# Substitutions in an antibody Fv directed at a bacterial DUF951 domain-containing protein

Target, DUF951 domain-containing protein: MPVPFEVGDIVRLKKQHPCGSQEWEVLRIGADFRLKCLGCGHQVMMARKLVEKNTRGIRKQSDE

Starting heavy (HC) and light (LC) chains, each numbered sequentially: VH: EVKLEESGGGLVQPGGSMKLSCVASRFPITDMDINWVRQSPEKGLEWVAQIKSEKENYATHYAESVKGRFTISRDDSKSSVYLQMNNLRAEDTGIYYCTGPMFINWGQGTLVTVSA VL: DIVMTQAAPSVPVTPGESVSISCRSSKSVKKEKGWSELYWFLQRPGQSPQLLIYRGSLRLSGVPDRFSGSGSGTAFTLRISRVEAEDVGVYYCMQGLEYPYTFGAGTKLELK

In silico complex, binder last:
């Protein structure tokens, strides 16, 4: 199984956002994800399959 | 790539007023929370104020040291954020930066000097 | 207010060495069941601060991997491996959990 997405994960998407950032915070998970651009705060809804296809990196909460 | 540029700093006497501007280019600020952070040799970096985006009803927050004297505002149609500073004190002297979300983007800063 | 303490005002280092910079908070800066709202910045001489690390350990895109952050709750460390001349400047930690957001006093990294 691929590493599961969790709320709070930072995903790096294939395409750079026009604001200059490539990093998105996962705010909501489900059939659609809500993602928030770290650089500008813009939020989008993206189908799970598109998130899985377009994600080039996931940074997990690692707080110990 | 969003670019932030501050302006409006200068010399002012104690008790005076000054309005700083932060203008964004290359990308709209509509969804951005914007902060003002100032820097002085005595206090280092000090967060001053924040204004949230429209999605959060333009909520504002202030450091205790500036409450009642400073007002942060925005005009998204002009890609601008402002800091109105009233009743200025010597301890308000410093370089004032505007910053975008997550403190990723910073302007170059504008110097405010409050001196008799 | 959460007080952020950087105990060392300066740290001298020989180029090529590794160095650690400490930051402590007067109160946990960890979100409930989440990450710590802890940021590290570098301010090079004559420049604006630049973000290096957020959430205590996540490196911003474009920041060299010789920078790493660790720690949780109230105690945090920024480690710089193989220090280079361009790393000279003042390092600040900041908490973003509660208003007012607060910075440490800074730790100046100086080459010898």
């Amino acid at each position: 199984m691929p590493v599961p997405f969790e709320v709070g994960d930072i995903v790096r998407l294939k395409k750079q956002h026009p604001c200059g950032s490539q990093e998105w915070e996962v705010l909501r998970i489900g059939a659609d994800f809500r993602l928030k651009c770290l650089g500008c705060g813009h939020q989008v809804m993206m189908a799970r399959k598109l998130v899985e296809k377009n994600t080039r990196g996931i940074r997990k909460q690692s707080d110990e | 790539e969003v670019k932030l540029e501050e302006s409006g700093g200068g010399l002012v006497q104690p008790g005076g007023s000054m309005k700083l501007s932060c203008v964004a280019s290359r990308f709209p600020i509509t969804d951005m929370d914007i902060n003002w952070v100032r820097q002085s040799p005595e206090k280092g970096l000090e967060w001053v104020a924040q204004i949230k985006s429209e999605k959060e009803n333009y909520a504002t927050h202030y450091a205790e040291s500036v409450k009642g004297r400073f007002t942060i505002s925005r005009d998204d149609s002009k890609s601008s954020v402002y800091l109105q500073m009233n009743n200025l004190r010597a301890e308000d002297t410093g370089i004032y930066y505007c910053t975008g979300p997550m403190f990723i983007n910073w302007g170059q800063g504008t110097l405010v000097t409050v001196s008799a | 207010d959460i007080v952020m303490t950087q105990a060392a005002p300066s740290v001298p280092v020989t180029p090529g060495e590794s160095v650690s910079i400490s930051c402590r908070s007067s109160k946990s800066v960890k979100k409930e069941k989440g990450w710590s709202e802890l940021y590290w910045f570098l301010q090079r001489p004559g420049q604006s601060p630049q973000l290096l690390i957020y959430r205590g350990s996540l490196r911003l895109s474009g920041v060299p991997d010789r920078f790493s952050g660790s720690g949780s709750g109230t105690a945090f460390t920024l480690r710089i491996s193989r220090v280079e001349a361009e790393d000279v400047g003042v390092y600040y930690c900041m908490q973003g959990l509660e208003y007012p957001y607060t910075f440490g006093a800074g730790t100046k990294l100086e080459l010898k």

All structures and binding effects were predicted from modelled interfaces rather than measured.

## Round 1: HC I104V and LC R55I

For target binding, HC I104V with LC R55I was predicted to be highly detrimental. HC Ile104 in CDR-H3 had rested on target Leu38. LC Arg55 in CDR-L2 had touched target Ile10, hydrogen-bonded to the Gly8 backbone and formed a salt bridge with Glu25. The variant could not be placed reliably, so the starting design was kept.

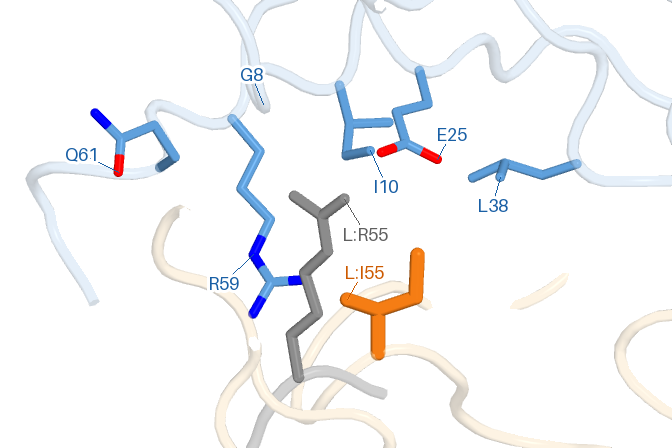
LC R55I near target Gly8, Ile10 and Glu25, with the old side chain gray, the new one orange and target residues blue. Throughout, dashed lines are the polar contacts of just the one model drawn; the discussion ignores those that don't recur across predictions.

## Round 2: HC P101K and LC K30S

HC P101K with LC K30S fell far below the best design so far in predicted binding. HC Pro101 in CDR-H3 had lain against target Gly39 and Cys40, whereas LC Lys30 had no persistent contact. No dependable binding geometry emerged, possibly because a flexible, charged lysine was a poor replacement for the compact proline ring.

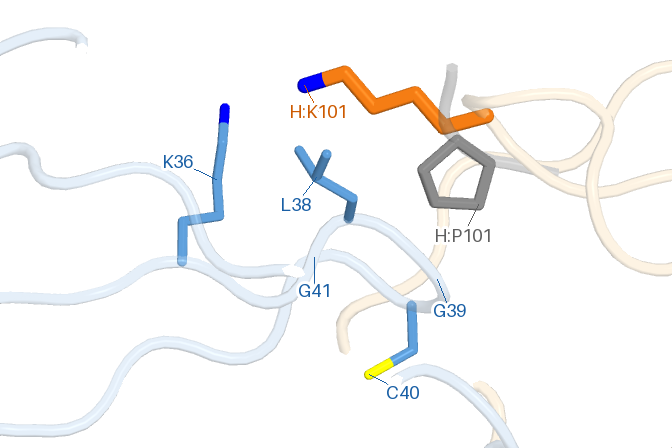
HC P101K near target Leu38, Gly39 and Cys40.

## Round 3: LC Y54L and LC R55F

With LC Y54L and LC R55F introduced, the binder was predicted to be a tighter partner, and both were carried forward. Framework LC Tyr54 had contacted target Ile10 and Leu38 and hydrogen-bonded to Glu23 and Arg59; leucine only grazed Leu38. LC Phe55 stayed on target Ile10 without arginine's polar bonds.

Meanwhile, LC Trp35 in CDR-L1 gained contact with target Ile10 and Arg59 and a hydrogen bond to the Gly8 backbone. Nonpolar burial around Ile10 may have outweighed the lost bonds.

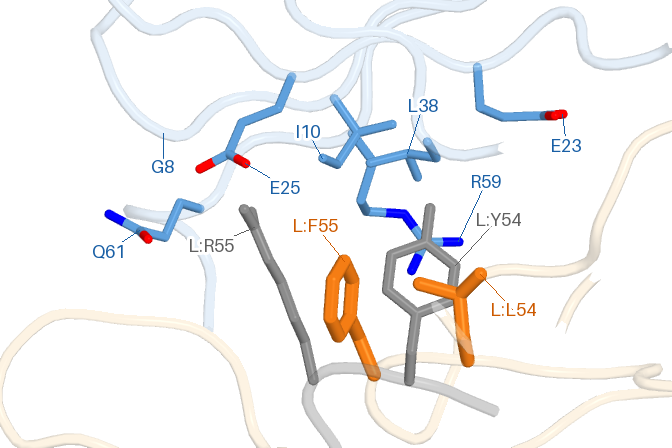
LC Y54L and R55F near target Ile10, Glu23, Glu25, Leu38 and Arg59.

## Round 4: HC D31N and LC W35Y

The modelled effect of HC D31N with LC W35Y was strongly unfavorable. In CDR-H1, HC Asn31 still touched target Gly41 and His42 but lacked aspartate's hydrogen bond to His42. LC Trp35 had bonded to target Gly8 and spanned Ile10, Arg59, Lys60, Gln61 and Glu64, whereas tyrosine reached only Ile10. A new salt bridge from LC Lys30 to target Glu64 apparently did not compensate.

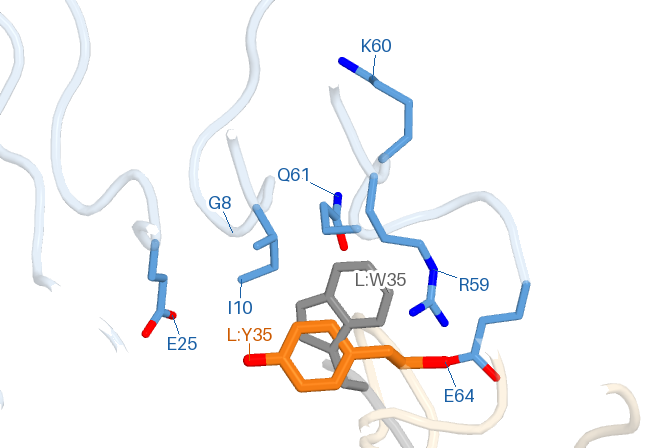
LC W35Y near target Gly8, Ile10, Arg59 and Gln61.

## Round 5: HC D31E and LC S61N

HC D31E with LC S61N underperformed the best design so far in predicted binding. The longer HC Glu31 kept the bond to target His42 but left Gly41. LC Ser61 in CDR-L2 had hydrogen-bonded to target Glu23 through both side chain and backbone; asparagine instead bonded to Gln22 and touched Arg12. Both sites may have preferred shorter side chains.

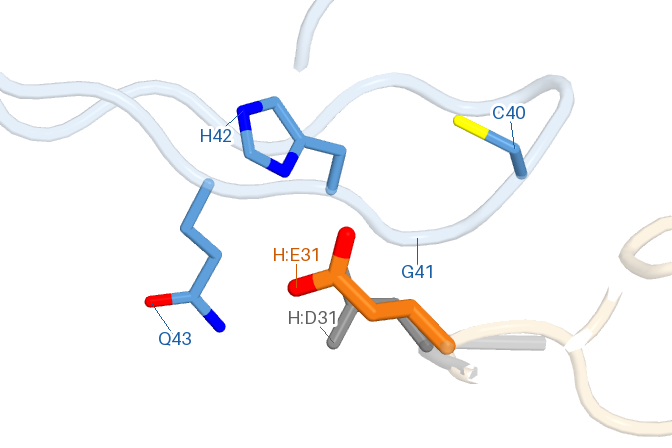
HC D31E near target Gly41 and His42.

## Round 6: HC F27Y and LC L60R

A binder carrying HC F27Y and LC L60R was expected to hold the target much more loosely. In CDR-H1, HC Tyr27 preserved phenylalanine's contacts with target His17, Pro18, Cys19 and Cys40 and added a hydrogen bond to His17. In CDR-L2, LC Leu60 had leaned on target Glu23, which arginine scarcely reached despite its complementary charge.

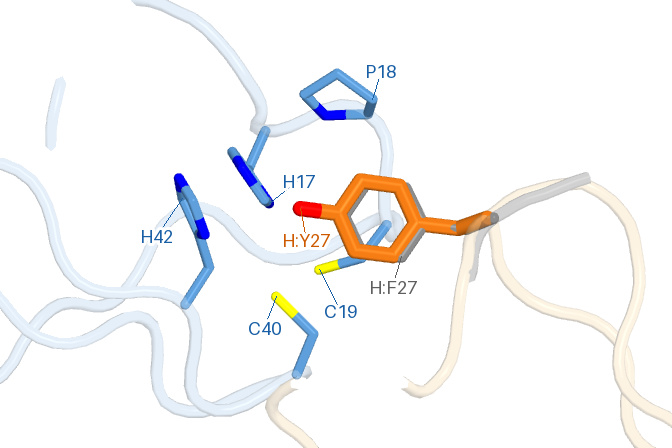
HC F27Y near target His17, Pro18, Cys19 and Cys40.

## Round 7: HC K55R and HC M102N

As far as predicted binding went, HC K55R with HC M102N was beneficial, and both were retained. In CDR-H2, HC Arg55 settled against target Gln43, which lysine had only brushed, although it approached the like-charged Arg34. In CDR-H3, HC Asn102 exchanged methionine's nonpolar contact with target Leu38 for a hydrogen bond to its backbone. Either could have contributed.

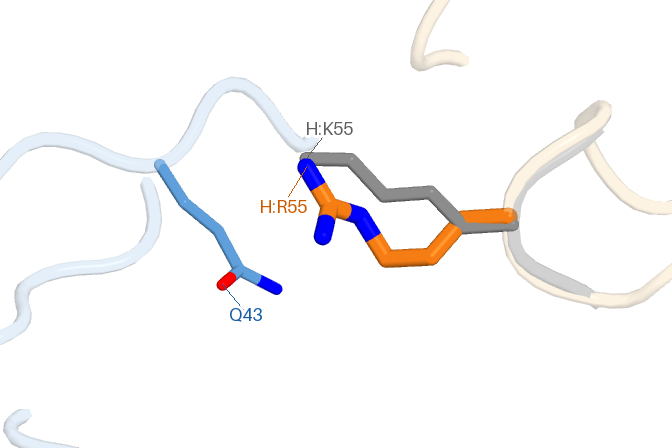
HC K55R near target Gln43.

## Round 8: HC I104E and LC R59F

Against the best design so far, HC I104E with LC R59F fared far worse in predicted binding. HC Ile104 had contacted target Leu38, and the backbone of LC Arg59 in CDR-L2 had bonded to target Arg12. The variant's placement was too uncertain to assign contacts, though a carboxylate beside leucine was plausibly costly.

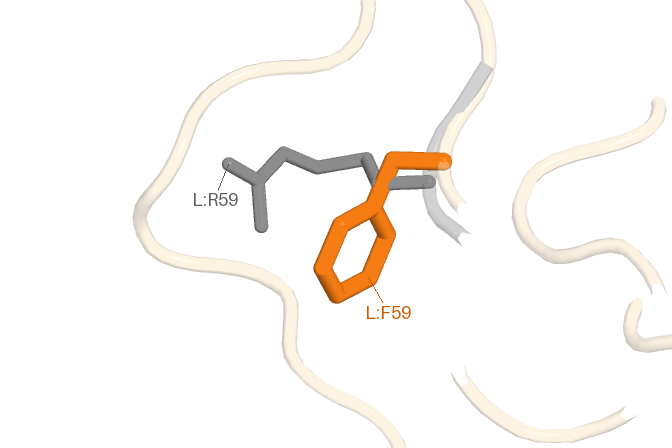
LC R59F laid onto the earlier design's pose, with no target residue close enough to be drawn.

## Round 9: HC R55S and LC W35F

HC R55S with LC W35F left the binder an essentially unchanged partner in the model and was not adopted. HC Ser55 gave up both the contact with target Gln43 and the proximity to Arg34, changes that may have offset each other. LC Phe35, lacking the indole NH, lost the bond to target Gly8 but still covered Ile10 and Arg59 through Gln61, and also reached Glu64.

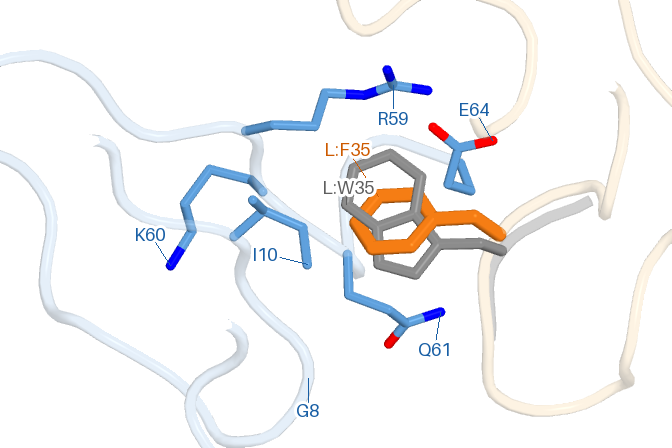
LC W35F near target Gly8, Ile10, Arg59 and Gln61.

## Round 10: HC D31L and LC S61V

HC D31L with LC S61V was computed to be very harmful to binding. HC Leu31 touched target His42 without bonding to it and lost Gly41. LC Val61 merely contacted target Arg12, forfeiting serine's hydrogen bonds to Arg12 and Glu23. Nonpolar side chains probably left these polar partners unsatisfied.

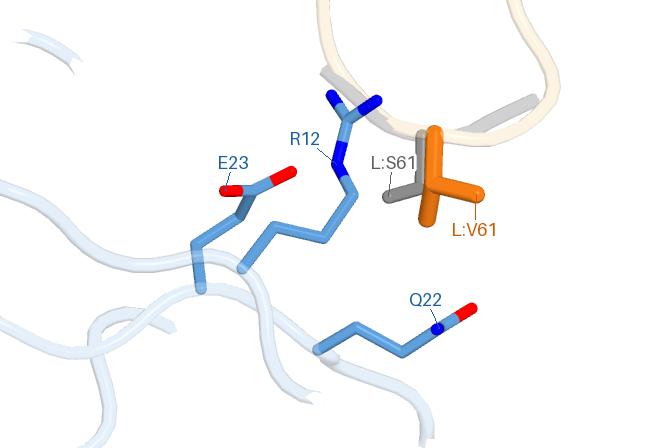
LC S61V near target Arg12, Gln22 and Glu23.

## Round 11: LC E32P and LC S36H

LC E32P with LC S36H outperformed the best design so far in predicted binding and was carried forward. Neither CDR-L1 position had made a lasting contact. LC His36 now hydrogen-bonded to target Glu64, while LC Pro32 remained uninvolved but may have stiffened the loop. The backbone bond to target Gln61 moved from LC Lys33 to Gly34, and the LC Ser57 backbone bonded to target Arg59.

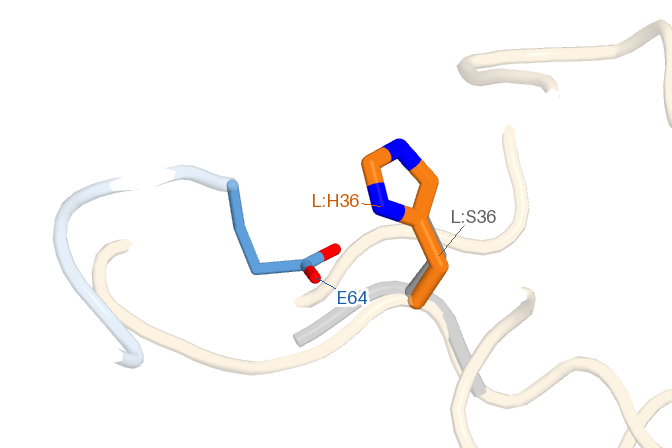
LC S36H near target Glu64.

## Round 12: HC I104D and LC L54F

Introducing HC I104D and LC L54F gave a far looser partner in the model. HC Ile104 had covered target Leu38 and Gly39, whereas aspartate only skimmed Gly39. LC Phe54 made fuller contact with target Leu38 than leucine had, but the binder shifted and LC Lys30 and Trp35 lost target Glu64. Charge at HC 104 or bulk at LC 54 could have been responsible.

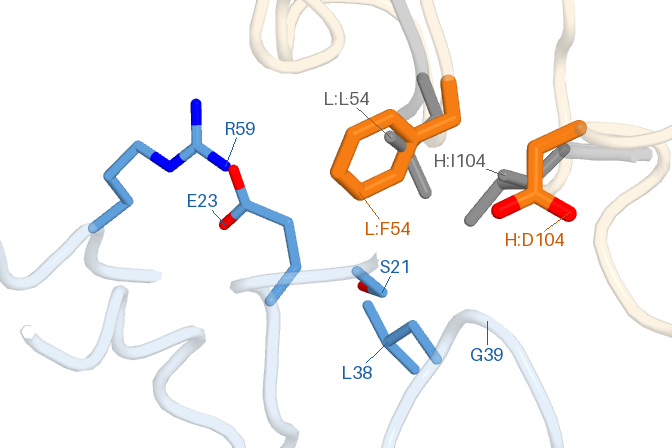
HC I104D and LC L54F near target Leu38 and Gly39.

## Round 13: HC F27Y and HC N105S

For predicted binding, HC F27Y with HC N105S was about neutral, and neither was kept. HC Tyr27 reproduced phenylalanine's contacts, and HC Ser105 in CDR-H3 lost only a marginal touch on target Gly39, although backbone bonds to target Cys40 and Gln61 disappeared elsewhere. Tyrosine's tolerance here pointed to LC L60R as the likelier cause in round 6, albeit in a different background.

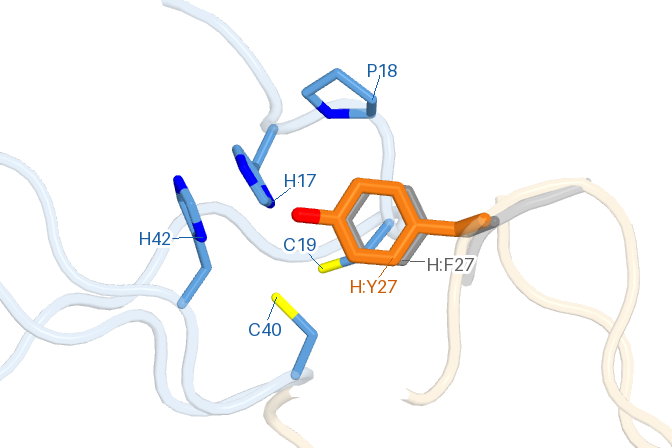
HC F27Y near target His17, Pro18, Cys19 and Cys40.

## Round 14: LC H36Y and LC F55W

LC H36Y with LC F55W trailed the best design so far in modelled binding. LC Tyr36 touched target Ser62 and bonded to the backbone of Glu64, replacing histidine's bond to that residue. LC Trp55 extended from target Ile10 to Leu38. However, LC Trp35 lost target Glu64 and LC Leu60 lost target Glu23, suggesting that the larger rings disturbed their neighbors.

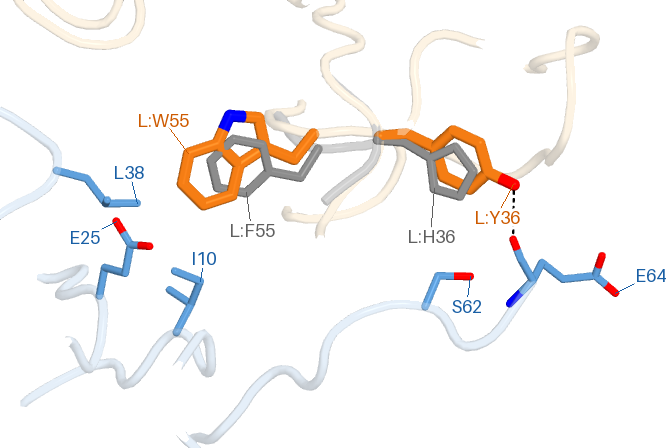
LC H36Y and F55W near target Ile10, Leu38, Ser62 and Glu64.

## Round 15: HC D31N and LC W35F

With HC D31N and LC W35F, the binder was expected to hold the target about as well as before, and the pair was not adopted. HC Asn31 again lacked the bond to target His42. LC Phe35 lost target Gly8 and Asp9 but kept tryptophan's other contacts. Although the background had changed, this implicated LC Tyr35, perhaps through its hydroxyl, in the round 4 decline.

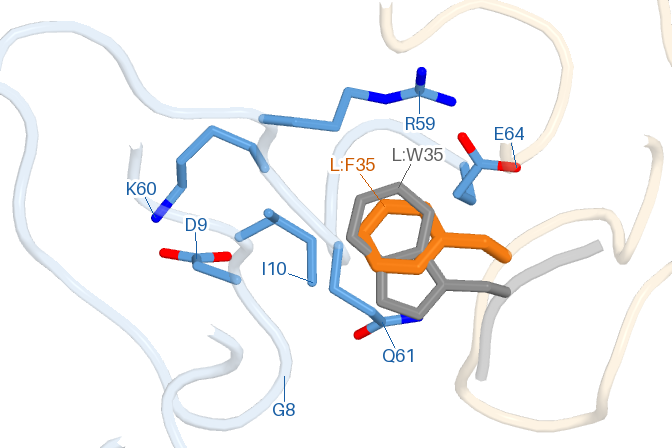
LC W35F near target Gly8, Asp9, Ile10 and Arg59.

## Round 16: HC I104F and LC F55Y

HC I104F with LC F55Y made little difference to predicted binding and was set aside. HC Phe104 maintained contact with target Leu38 and Gly39 and added Ser21, while LC Tyr55 remained on target Ile10. Both apparently preserved the nonpolar cover, and the added contacts brought no evident gain.

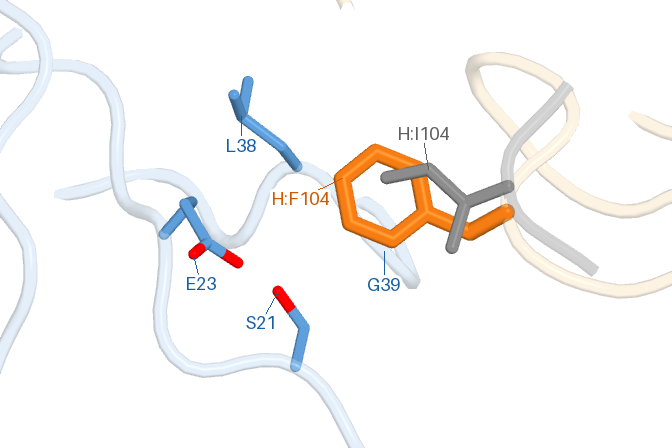
HC I104F near target Ser21, Leu38 and Gly39.

## Round 17: LC W35P and LC L58F

LC W35P with LC L58F ranked far beneath the best design so far in predicted binding. LC Pro35 lost tryptophan's broad footprint and bond to target Gly8, only grazing Arg59 and Gln61, and LC His36 released target Glu64. In CDR-L2, LC Phe58 kept leucine's contacts with target Ile10 and Arg59 and added Glu23, so removal of the indole was the more plausible cause.

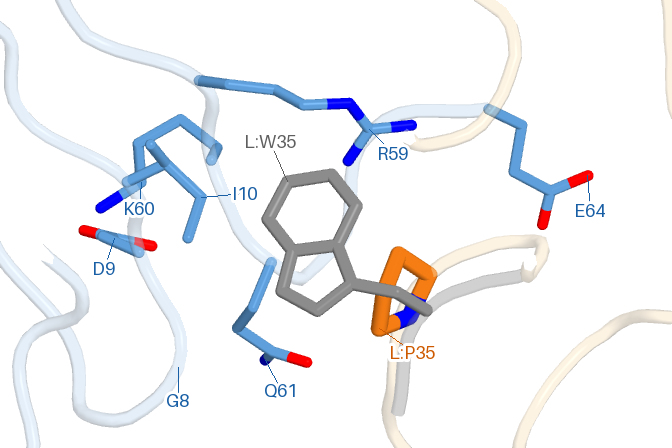
LC W35P near target Gly8, Ile10, Arg59 and Gln61.

## Best design and target preferences

The best design, from round 11, combined HC K55R and M102N with LC E32P, S36H, Y54L and R55F. Its interface was modelled with confidence, and its predicted binding far exceeded that of the starting design.

Its sequence was: VH: EVKLEESGGGLVQPGGSMKLSCVASRFPITDMDINWVRQSPEKGLEWVAQIKSERENYATHYAESVKGRFTISRDDSKSSVYLQMNNLRAEDTGIYYCTGPNFINWGQGTLVTVSA VL: DIVMTQAAPSVPVTPGESVSISCRSSKSVKKPKGWHELYWFLQRPGQSPQLLILFGSLRLSGVPDRFSGSGSGTAFTLRISRVEAEDVGVYYCMQGLEYPYTFGAGTKLELK

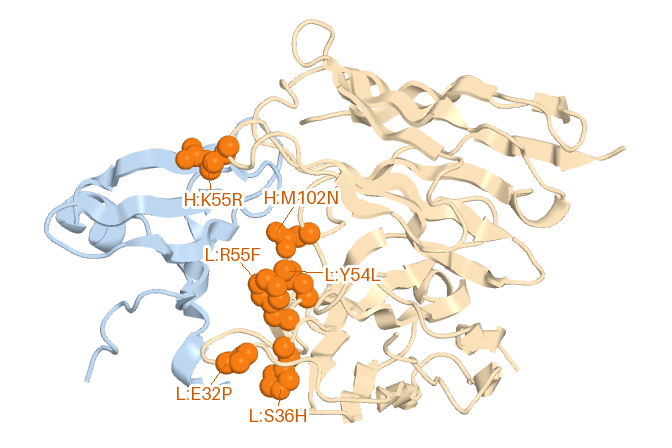
The final complex, with the target pale blue, the binder pale orange and side chains differing from the start as orange spheres.

Because substitutions were paired, single-position preferences remained inferences. On the HC, the predictions favored an aromatic ring at 27 against target His17 through Cys19 and Cys40, Pro101 on Gly39 and Cys40, and isoleucine or phenylalanine at 104 on Leu38. Aspartate or asparagine suited HC 31 beside target His42, and Asn102 suited the Leu38 backbone, while Arg55 appeared dispensable. Backbone bonds from HC Glu1, Val2 and Met32 held target Pro18, Cys19 and Cys40, respectively.

On the LC, the predictions favored tryptophan or phenylalanine at 35 across target Ile10 and Arg59 through Gln61, and phenylalanine or tyrosine at 55 on Ile10, next to leucine at LC 54. They also favored LC His36, accompanied by Pro32, bonding to target Glu64, and LC Leu60 and the small, polar Ser61 at target Glu23.

They argued against lysine at HC 101, acidic residues or valine at HC 104, and leucine or glutamate at HC 31. On the LC, they discouraged tyrosine or proline at 35, arginine at 60, valine or asparagine at 61, and further bulk at 36, 54 or 55.